# Substitutions in a minibinder against HPr kinase/phosphorylase

The target was HPr kinase/phosphorylase from Brevundimonas.

Target sequence, possibly a single domain: MAAVHATVAARSAPFGWGGVALIGKPGCGKSDLLLRLLDAGWRLVADDYAEIFLSAGRLYAQAPPAVAGRMEVRGLGIVPRSPLPLARLVLAVTCDQGSPERLPEPERLSLSGGSLPLIRLSPLEASAPARVAAAFDRFRSGMD

Starting binder: SLERVKKQLKSLKNLLKRLEKVIKKITDKQDKKGYKAWEKKVKKEIKEYEKKIKKLEKKKKKKK

Modelled complex:
Amino acid sequence: MAAVHATVAARSAPFGWGGVALIGKPGCGKSDLLLRLLDAGWRLVADDYAEIFLSAGRLYAQAPPAVAGRMEVRGLGIVPRSPLPLARLVLAVTCDQGSPERLPEPERLSLSGGSLPLIRLSPLEASAPARVAAAFDRFRSGMD
Amino acid sequence: SLERVKKQLKSLKNLLKRLEKVIKKITDKQDKKGYKAWEKKVKKEIKEYEKKIKKLEKKKKKKK
Repeated sequence: MAAVHATVAARSAPFGWGGVALIGKPGCGKSDLLLRLLDAGWRLVADDYAEIFLSAGRLYAQAPPAVAGRMEVRGLGIVPRSPLPLARLVLAVTCDQGSPERLPEPERLSLSGGSLPLIRLSPLEASAPARVAAAFDRFRSGMD
Repeated sequence: SLERVKKQLKSLKNLLKRLEKVIKKITDKQDKKGYKAWEKKVKKEIKEYEKKIKKLEKKKKKKK
């Protein structure tokens, strides 16, 4: 199982916990977006690095063993609830600081032997948490 | 293919082992209940894959 440079937050889905992988360079605003998602009721799964694996065509994420269950998140302090130990990924978000396309084309990200729907956004925009939630709602059924 | 379905079954069994490990460590009662429900669904899925393998193995024998 290989660690991926990604932050994972989760929300309730029909199958259990559906996860969103936030991917981007340091300084792109990923930590700020994570904080806003947590404040909106999302649960933390993995900060900065996630172990991602494929099972029967679906991707799953968990924190690396060395930091599993840790409630302190770099730059964010103590999170309000203990991290979830596992989520099924349903969406990837590339955290770019460029302007989003007005009519973005559907994209997918290849990851750890599987793929996920992908959206691109600037984490610093006021709308970023709402756009993540809307995309999550679109894919939360976990279609295989 | 039979080989692909067998690989998927093995990966589901590994997922089940991971779920069992994480459930033992969860202290929040509501979280634990949710993950136990997830574990039950994975066990059901494993049974479905085992049935699918049996059907594919019968098809392979009948082609001879």

All structures and outcomes here were computed, and none rests on a measured affinity.

## Step 1: L12W, D31N

L12W with D31N came out far behind the starting design in the prediction. Binder Leu12 had rested against target Ala56, and binder Asp31 had formed salt bridges with target Arg43 and Arg81. The variant could not be placed reliably, so either crowding by tryptophan or the lost negative charge might have been responsible.

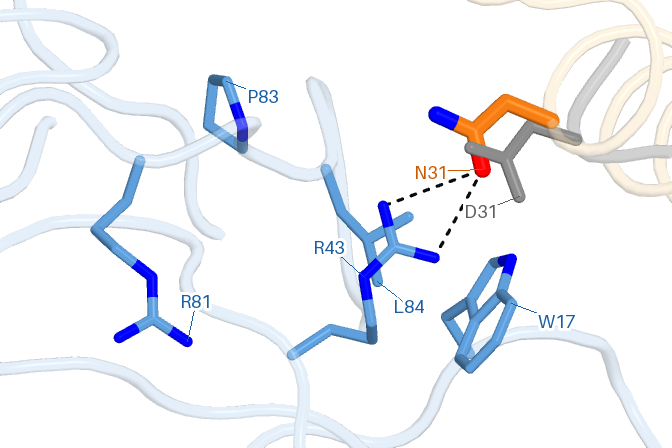
D31N, with the old side chain in gray, the new in orange, and target residues including Arg43 and Arg81 in blue. Here and below, any dashes link polar atoms that lie close in one sampled model; the text goes by what most predictions agree on, which may be fewer bonds.

## Step 2: V22S, D28V, Y35D

These substitutions were predicted to impair binding severely, and no dependable pose emerged. Binder Val22 had touched target Pro85, while binder Asp28 had paired with target Arg81. Binder Tyr35 had lain against target Trp17, Pro85 and Leu86, hydrogen-bonding to the Leu86 backbone. Nonpolar contact and a charge pair were probably lost together.

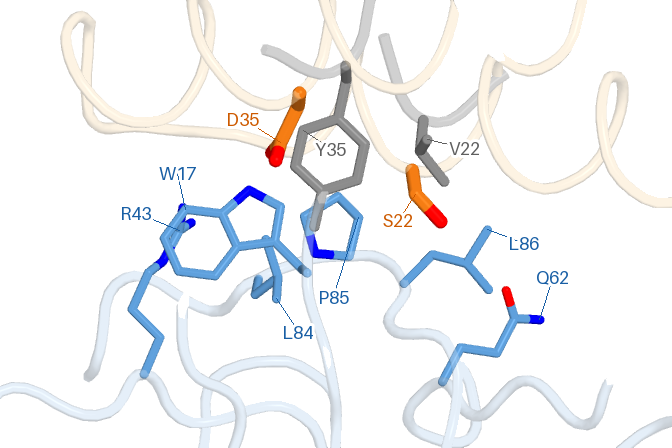
Y35D and V22S near target Trp17, Pro85 and Leu86.

## Step 3: L15Y, D31I, Y35N

The prediction put this variant far behind the start, with its placement uncertain. Binder Leu15 had sat against target Phe53 and Tyr60. Any effect of enlarging it was inseparable from the removal of the binder's Asp31 charge and Tyr35 ring.

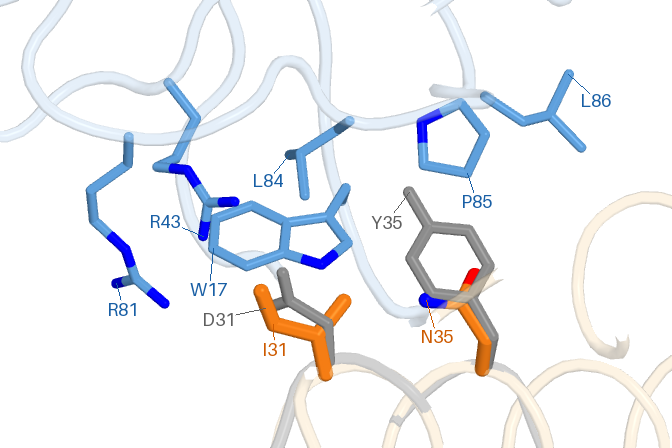
Y35N and D31I overlaid on the earlier design's pose, with target Trp17, Arg43, Arg81 and Leu86.

## Step 4: Y35N, K41G

Y35N with K41G also fell far behind in the prediction and gave no trustworthy complex. Binder Lys41 had hydrogen-bonded to the backbone of target Pro14. Glycine may have destabilized the binder's second helix, and asparagine was probably too small and polar to replace the tyrosine.

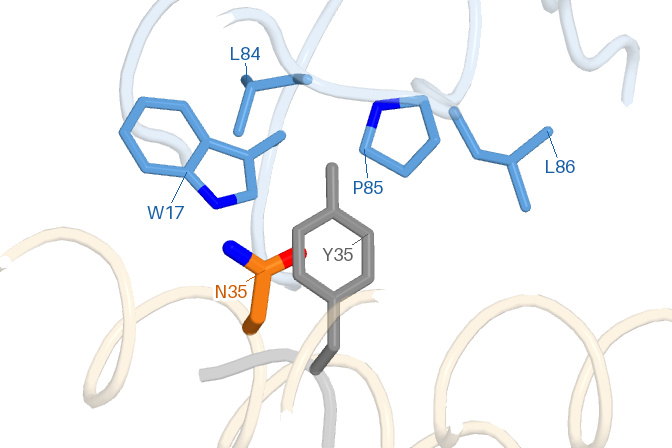
Y35N beside target Trp17, Leu84, Pro85 and Leu86.

## Step 5: L19M, D28Y, W38Y

This set was predicted to impair binding greatly, so the start remained the current lead. Binder Trp38 had contacted target Tyr60, Leu86, Ala87 and Arg88, whereas tyrosine made only a hydrogen bond to Tyr60. Binder Tyr28 lay against target Ser82 in place of the Arg81 salt bridge, and binder Met19 only grazed target Leu86, where leucine had fitted. Each loss could have contributed.

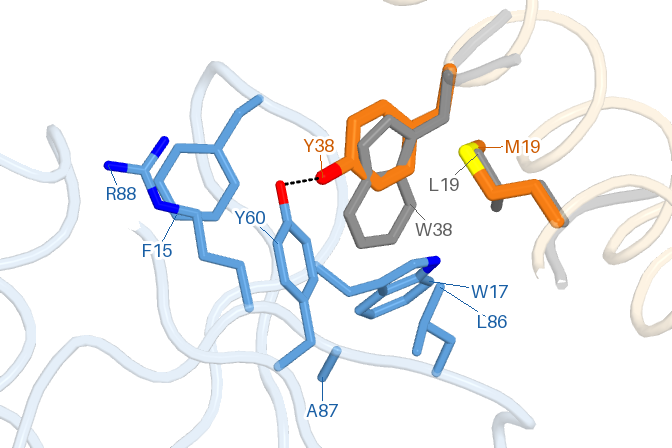
W38Y and L19M near target Tyr60, Leu86, Ala87 and Arg88.

## Step 6: Q8D, G34E

Q8D with G34E came out ahead in the prediction and became the current lead. Binder Asp8 touched target Ala56, as glutamine had. Binder Gly34 had made no lasting contact, but glutamate reached target Trp17, resting against it and forming a hydrogen bond. That contact, and glutamate's greater preference for helices, offered plausible explanations, although neither substitution was tested alone.

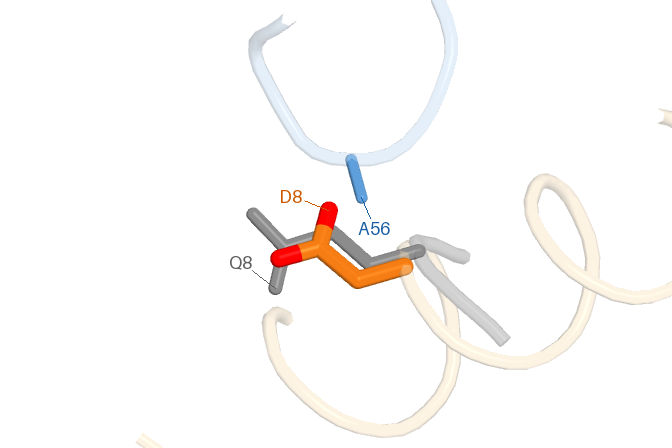
Q8D beside target Ala56.

## Step 7: S11A, D28E, D31H

Against the new lead, these substitutions were predicted to impair binding sharply, leaving no reliable pose. Binder Ser11 had hydrogen-bonded to target Ser55 and the Ala56 backbone, and alanine removed its hydroxyl. The longer binder Glu28 and the largely neutral His31 may also have disrupted pairing with the target's arginines.

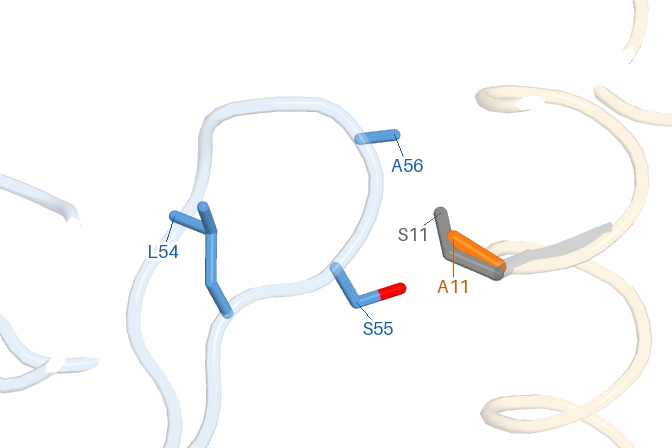
S11A beside target Leu54, Ser55 and Ala56.

## Step 8: R18E, Y35W, E45W

This variant landed far behind the current lead in the prediction and could not be positioned with confidence. Binder Arg18 had touched target Phe53 and hydrogen-bonded to Gln62, while binder Glu45 had formed a salt bridge with target Arg58. With those residues also changed, it remained unclear whether tryptophan could replace binder Tyr35.

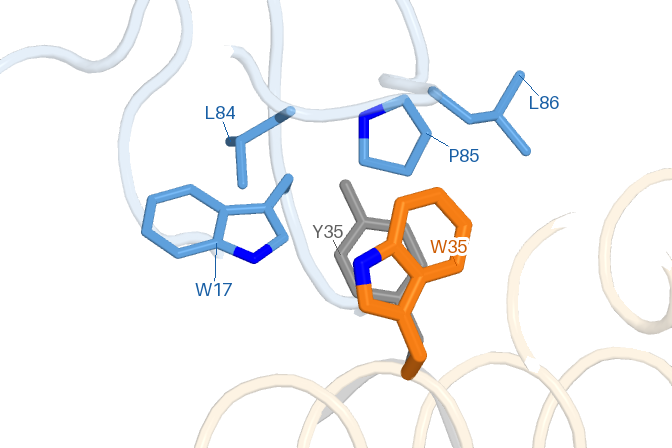
Y35W superimposed on the earlier design's pose, with target Trp17, Pro85 and Leu86.

## Step 9: R18F, D28W, Y35V

Predicted binding was heavily impaired by this combination, and the pose was unresolved. The binder gave up the side chains that had bonded to target Gln62, Arg81 and the Leu86 backbone. Hydrophobic replacements apparently did not compensate.

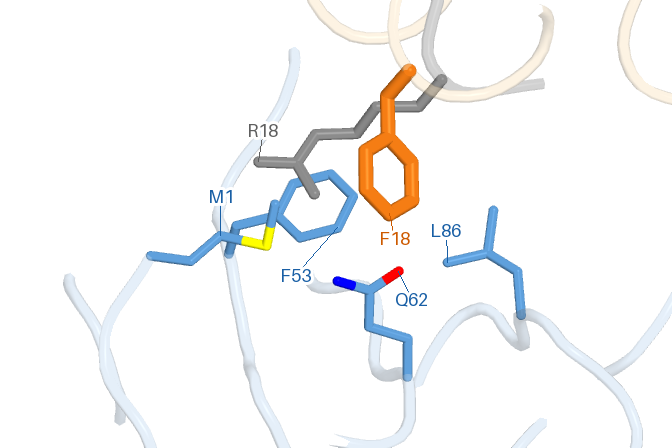
R18F near target Phe53, Gln62 and Leu86.

## Step 10: A37I, W38M, K43R

Together these were predicted to improve binding, and all were carried into the current lead. Binder Ile37 reached target Phe15 and Gly16, where alanine had made no stable contact. Binder Met38 kept target Tyr60 and exchanged the tryptophan's other partners for Gly16 and Trp17. Binder Arg43, like the lysine before it, had no steady partner on the target.

Nearby, binder Asp31 gained a backbone hydrogen bond to target Trp17 and contact with Leu84, while binder Glu34 switched its hydrogen bond from target Trp17 to Ser12. The second helix seemed to fit this stretch of the target more closely, though no single substitution could be credited.

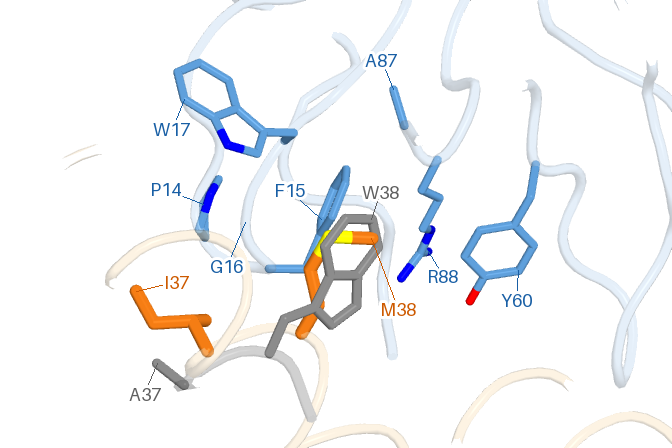
W38M and A37I with target Phe15, Gly16, Trp17 and Tyr60.

## Step 11: L12I, L15F, K41R

The variant came out behind the updated lead in the prediction. Binder Ile12 retained target Ala56, binder Phe15 added target Leu86, and binder Arg41 added hydrogen bonds to the backbones of target Pro14 and Asp144. However, binder Ser11 and Leu19 lost their packing against target Ser55 and Leu86, and binder Asp31 lost its bond to target Trp17. These losses may have outweighed the gains.

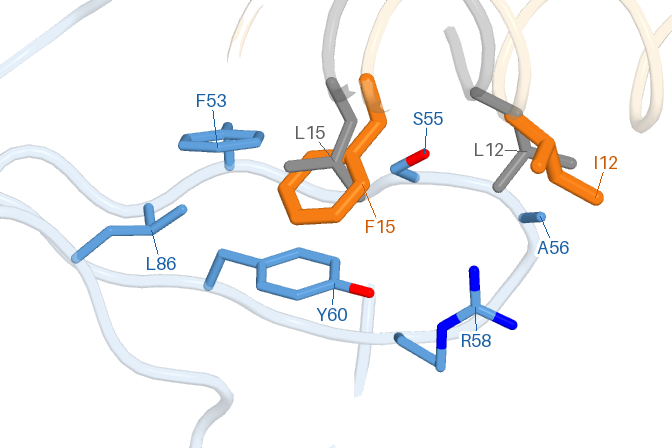
L15F and L12I near target Phe53, Ala56, Tyr60 and Leu86.

## Step 12: I26K, Y35I

I26K with Y35I was predicted to impair binding severely. Binder Lys26 lost the contact that isoleucine had made with target Pro85. Binder Ile35 still met target Trp17, but no longer Pro85 or Leu86, and the hydrogen bond was gone. This suggested that tyrosine's reach and hydroxyl mattered beyond simple hydrophobicity, although I26K could have shared the blame.

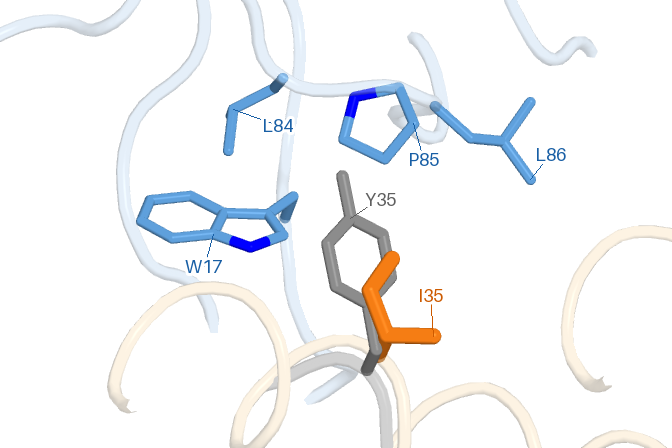
Y35I beside target Trp17, Pro85 and Leu86.

## Step 13: S11I, R18T, E45N

This set came out about level in the prediction and was not kept. Binder Ile11 touched target Ser55 without serine's hydrogen bonds, binder Thr18 scarcely reached target Gln62, and binder Asn45 gave up the salt bridge to target Arg58. The contacts did not explain the tie, unless these polar interactions contributed little.

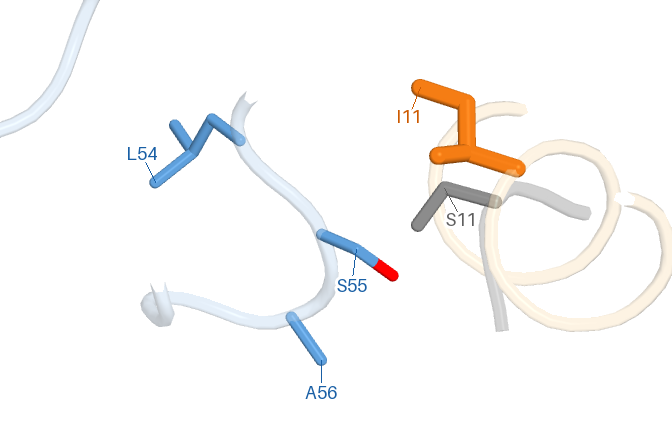
S11I beside target Leu54, Ser55 and Ala56.

## Step 14: L15V, L19D, E34W

These substitutions left the design far behind in the prediction, without a credible pose. Valine shortened the binder side chain facing target Phe53 and Tyr60, and aspartate put a charge where leucine had met target Leu86. Tryptophan may also have been too bulky for the place binder Glu34 had occupied beside target Ser12, Gly16 and Trp17.

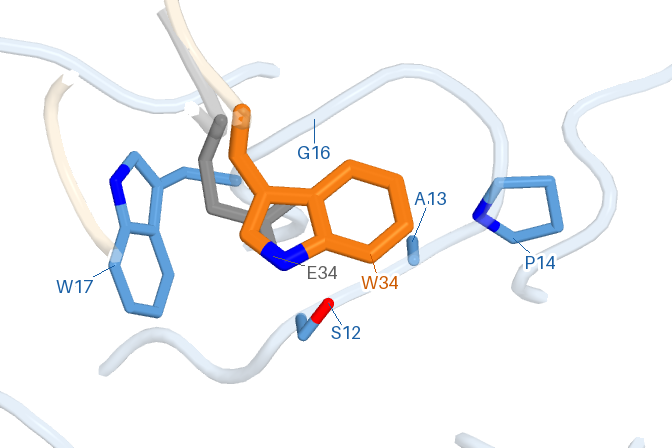
E34W overlaid on the earlier design's pose, with target Ser12, Gly16 and Trp17.

## Step 15: R18Q, I26E, I37Y

This combination was predicted to impair binding. Binder Gln18 preserved the hydrogen bond to target Gln62, but binder Glu26 only brushed target Pro85, and binder Tyr37 only skimmed target Pro14 and Phe15. Binder Met38 also lost target Tyr60. The isoleucines probably suited these nonpolar surfaces better.

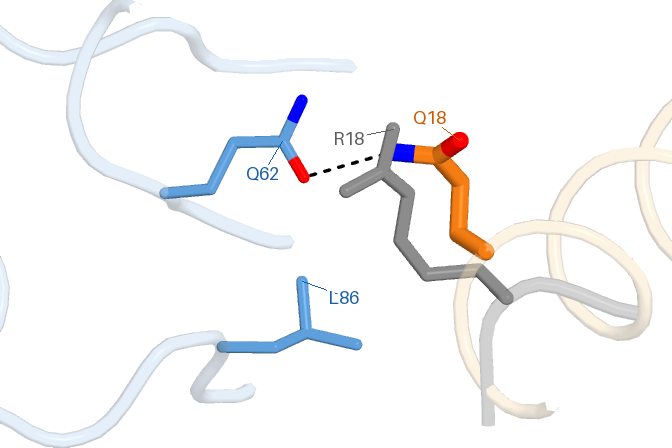
R18Q near target Gln62 and Leu86.

## Step 16: L19V, I37R, K41P

The prediction placed this variant behind the current lead. Binder Val19 hardly reached target Leu86, and binder Arg37 traded nonpolar contact for hydrogen bonds to the backbones of target Ala13 and Pro14. Binder Pro41 lost the lysine's contact with target Phe15 and may have distorted the helix, along which Asp31 and Met38 also shed contacts.

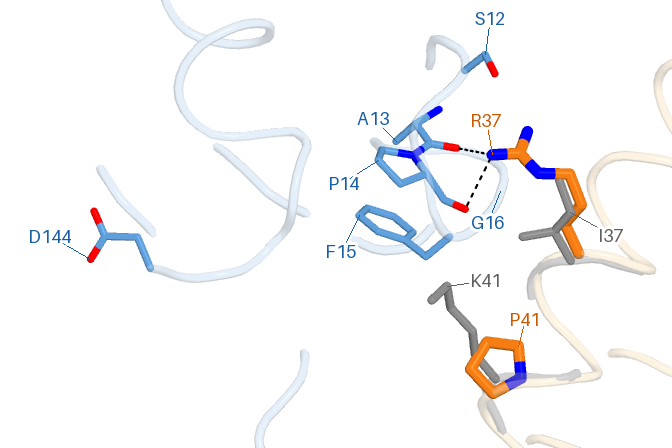
I37R and K41P with target Ala13, Pro14, Phe15 and Gly16.

## Step 17: D8E, S11E, L19I

Predicted binding was essentially unchanged by these substitutions, and the current lead stayed. Binder Glu8 still touched target Ala56, and binder Glu11 hydrogen-bonded to target Ser55 and Ala56. Binder Ile19 made only marginal contact with target Leu86, and binder Met38 lost target Gly16 and Tyr60. Such loosening appeared tolerable, perhaps offset by binder Leu15 reaching target Ser55.

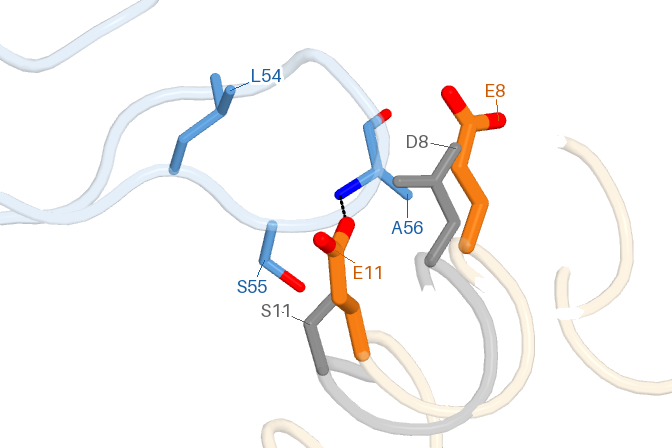
S11E and D8E beside target Leu54, Ser55 and Ala56.

## Step 18: L19M, V22L, I26K

This variant came out behind in the prediction. Binder Leu22 covered target Leu86 as well as Pro85, but binder Met19 made little contact with Leu86, and binder Lys26 let go of Pro85. The setback was milder than in step 12, which shared I26K, consistent with an added cost there from replacing binder Tyr35.

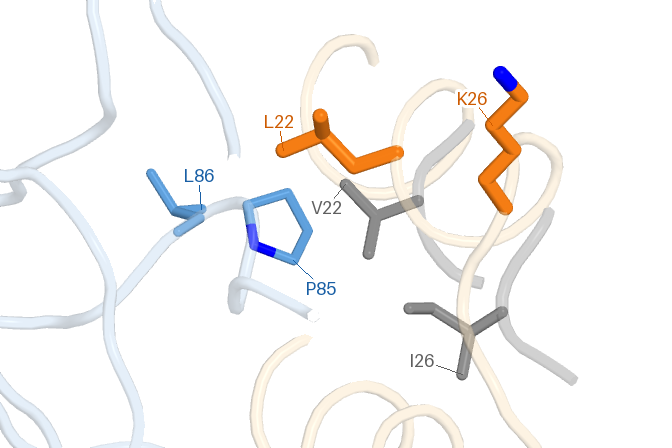
V22L and I26K near target Pro85 and Leu86.

## Final design: Q8D, G34E, A37I, W38M, K43R

The step 10 design was the best overall. It came out far ahead of the start in the prediction, with a confidently modelled interface.

Final binder: SLERVKKDLKSLKNLLKRLEKVIKKITDKQDKKEYKIMEKKVRKEIKEYEKKIKKLEKKKKKKK

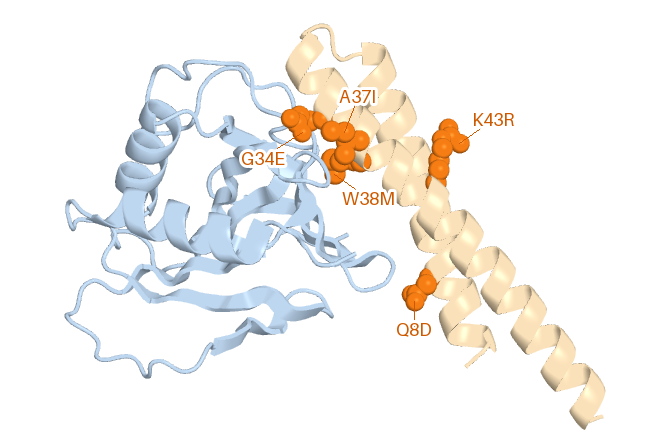
The whole final complex, with the target in pale blue, the binder in pale orange, and side chains that differ from the start as orange spheres.

## What this target wants from a binder

The predictions favored tyrosine at binder position 35, spanning target Trp17, Pro85 and Leu86, along with binder Asp28 facing target Arg81 and binder Asp31 facing target Arg43 and Arg81. Every variant that altered one of these fell far behind, though always alongside other substitutions.

They also favored binder Glu34, Ile37 and Met38 as a group, placing a hydrogen-bonding side chain and aliphatic neighbours against the target's Ser12 to Trp17 stretch. Medium-sized nonpolar residues at binder positions 15, 19, 22 and 26 suited target Phe53, Tyr60, Pro85 and Leu86. Binder positions 8, 11, 18 and 45 tolerated some changes, as did position 19 with isoleucine.

The predictions argued against charges at binder positions 19, 26 and 37, glycine or proline at 41, and tryptophan at 12 or 34, all inferred from combined substitutions. Extra hydrogen bonds or bulk did not reliably improve predicted binding when existing contacts were lost in exchange.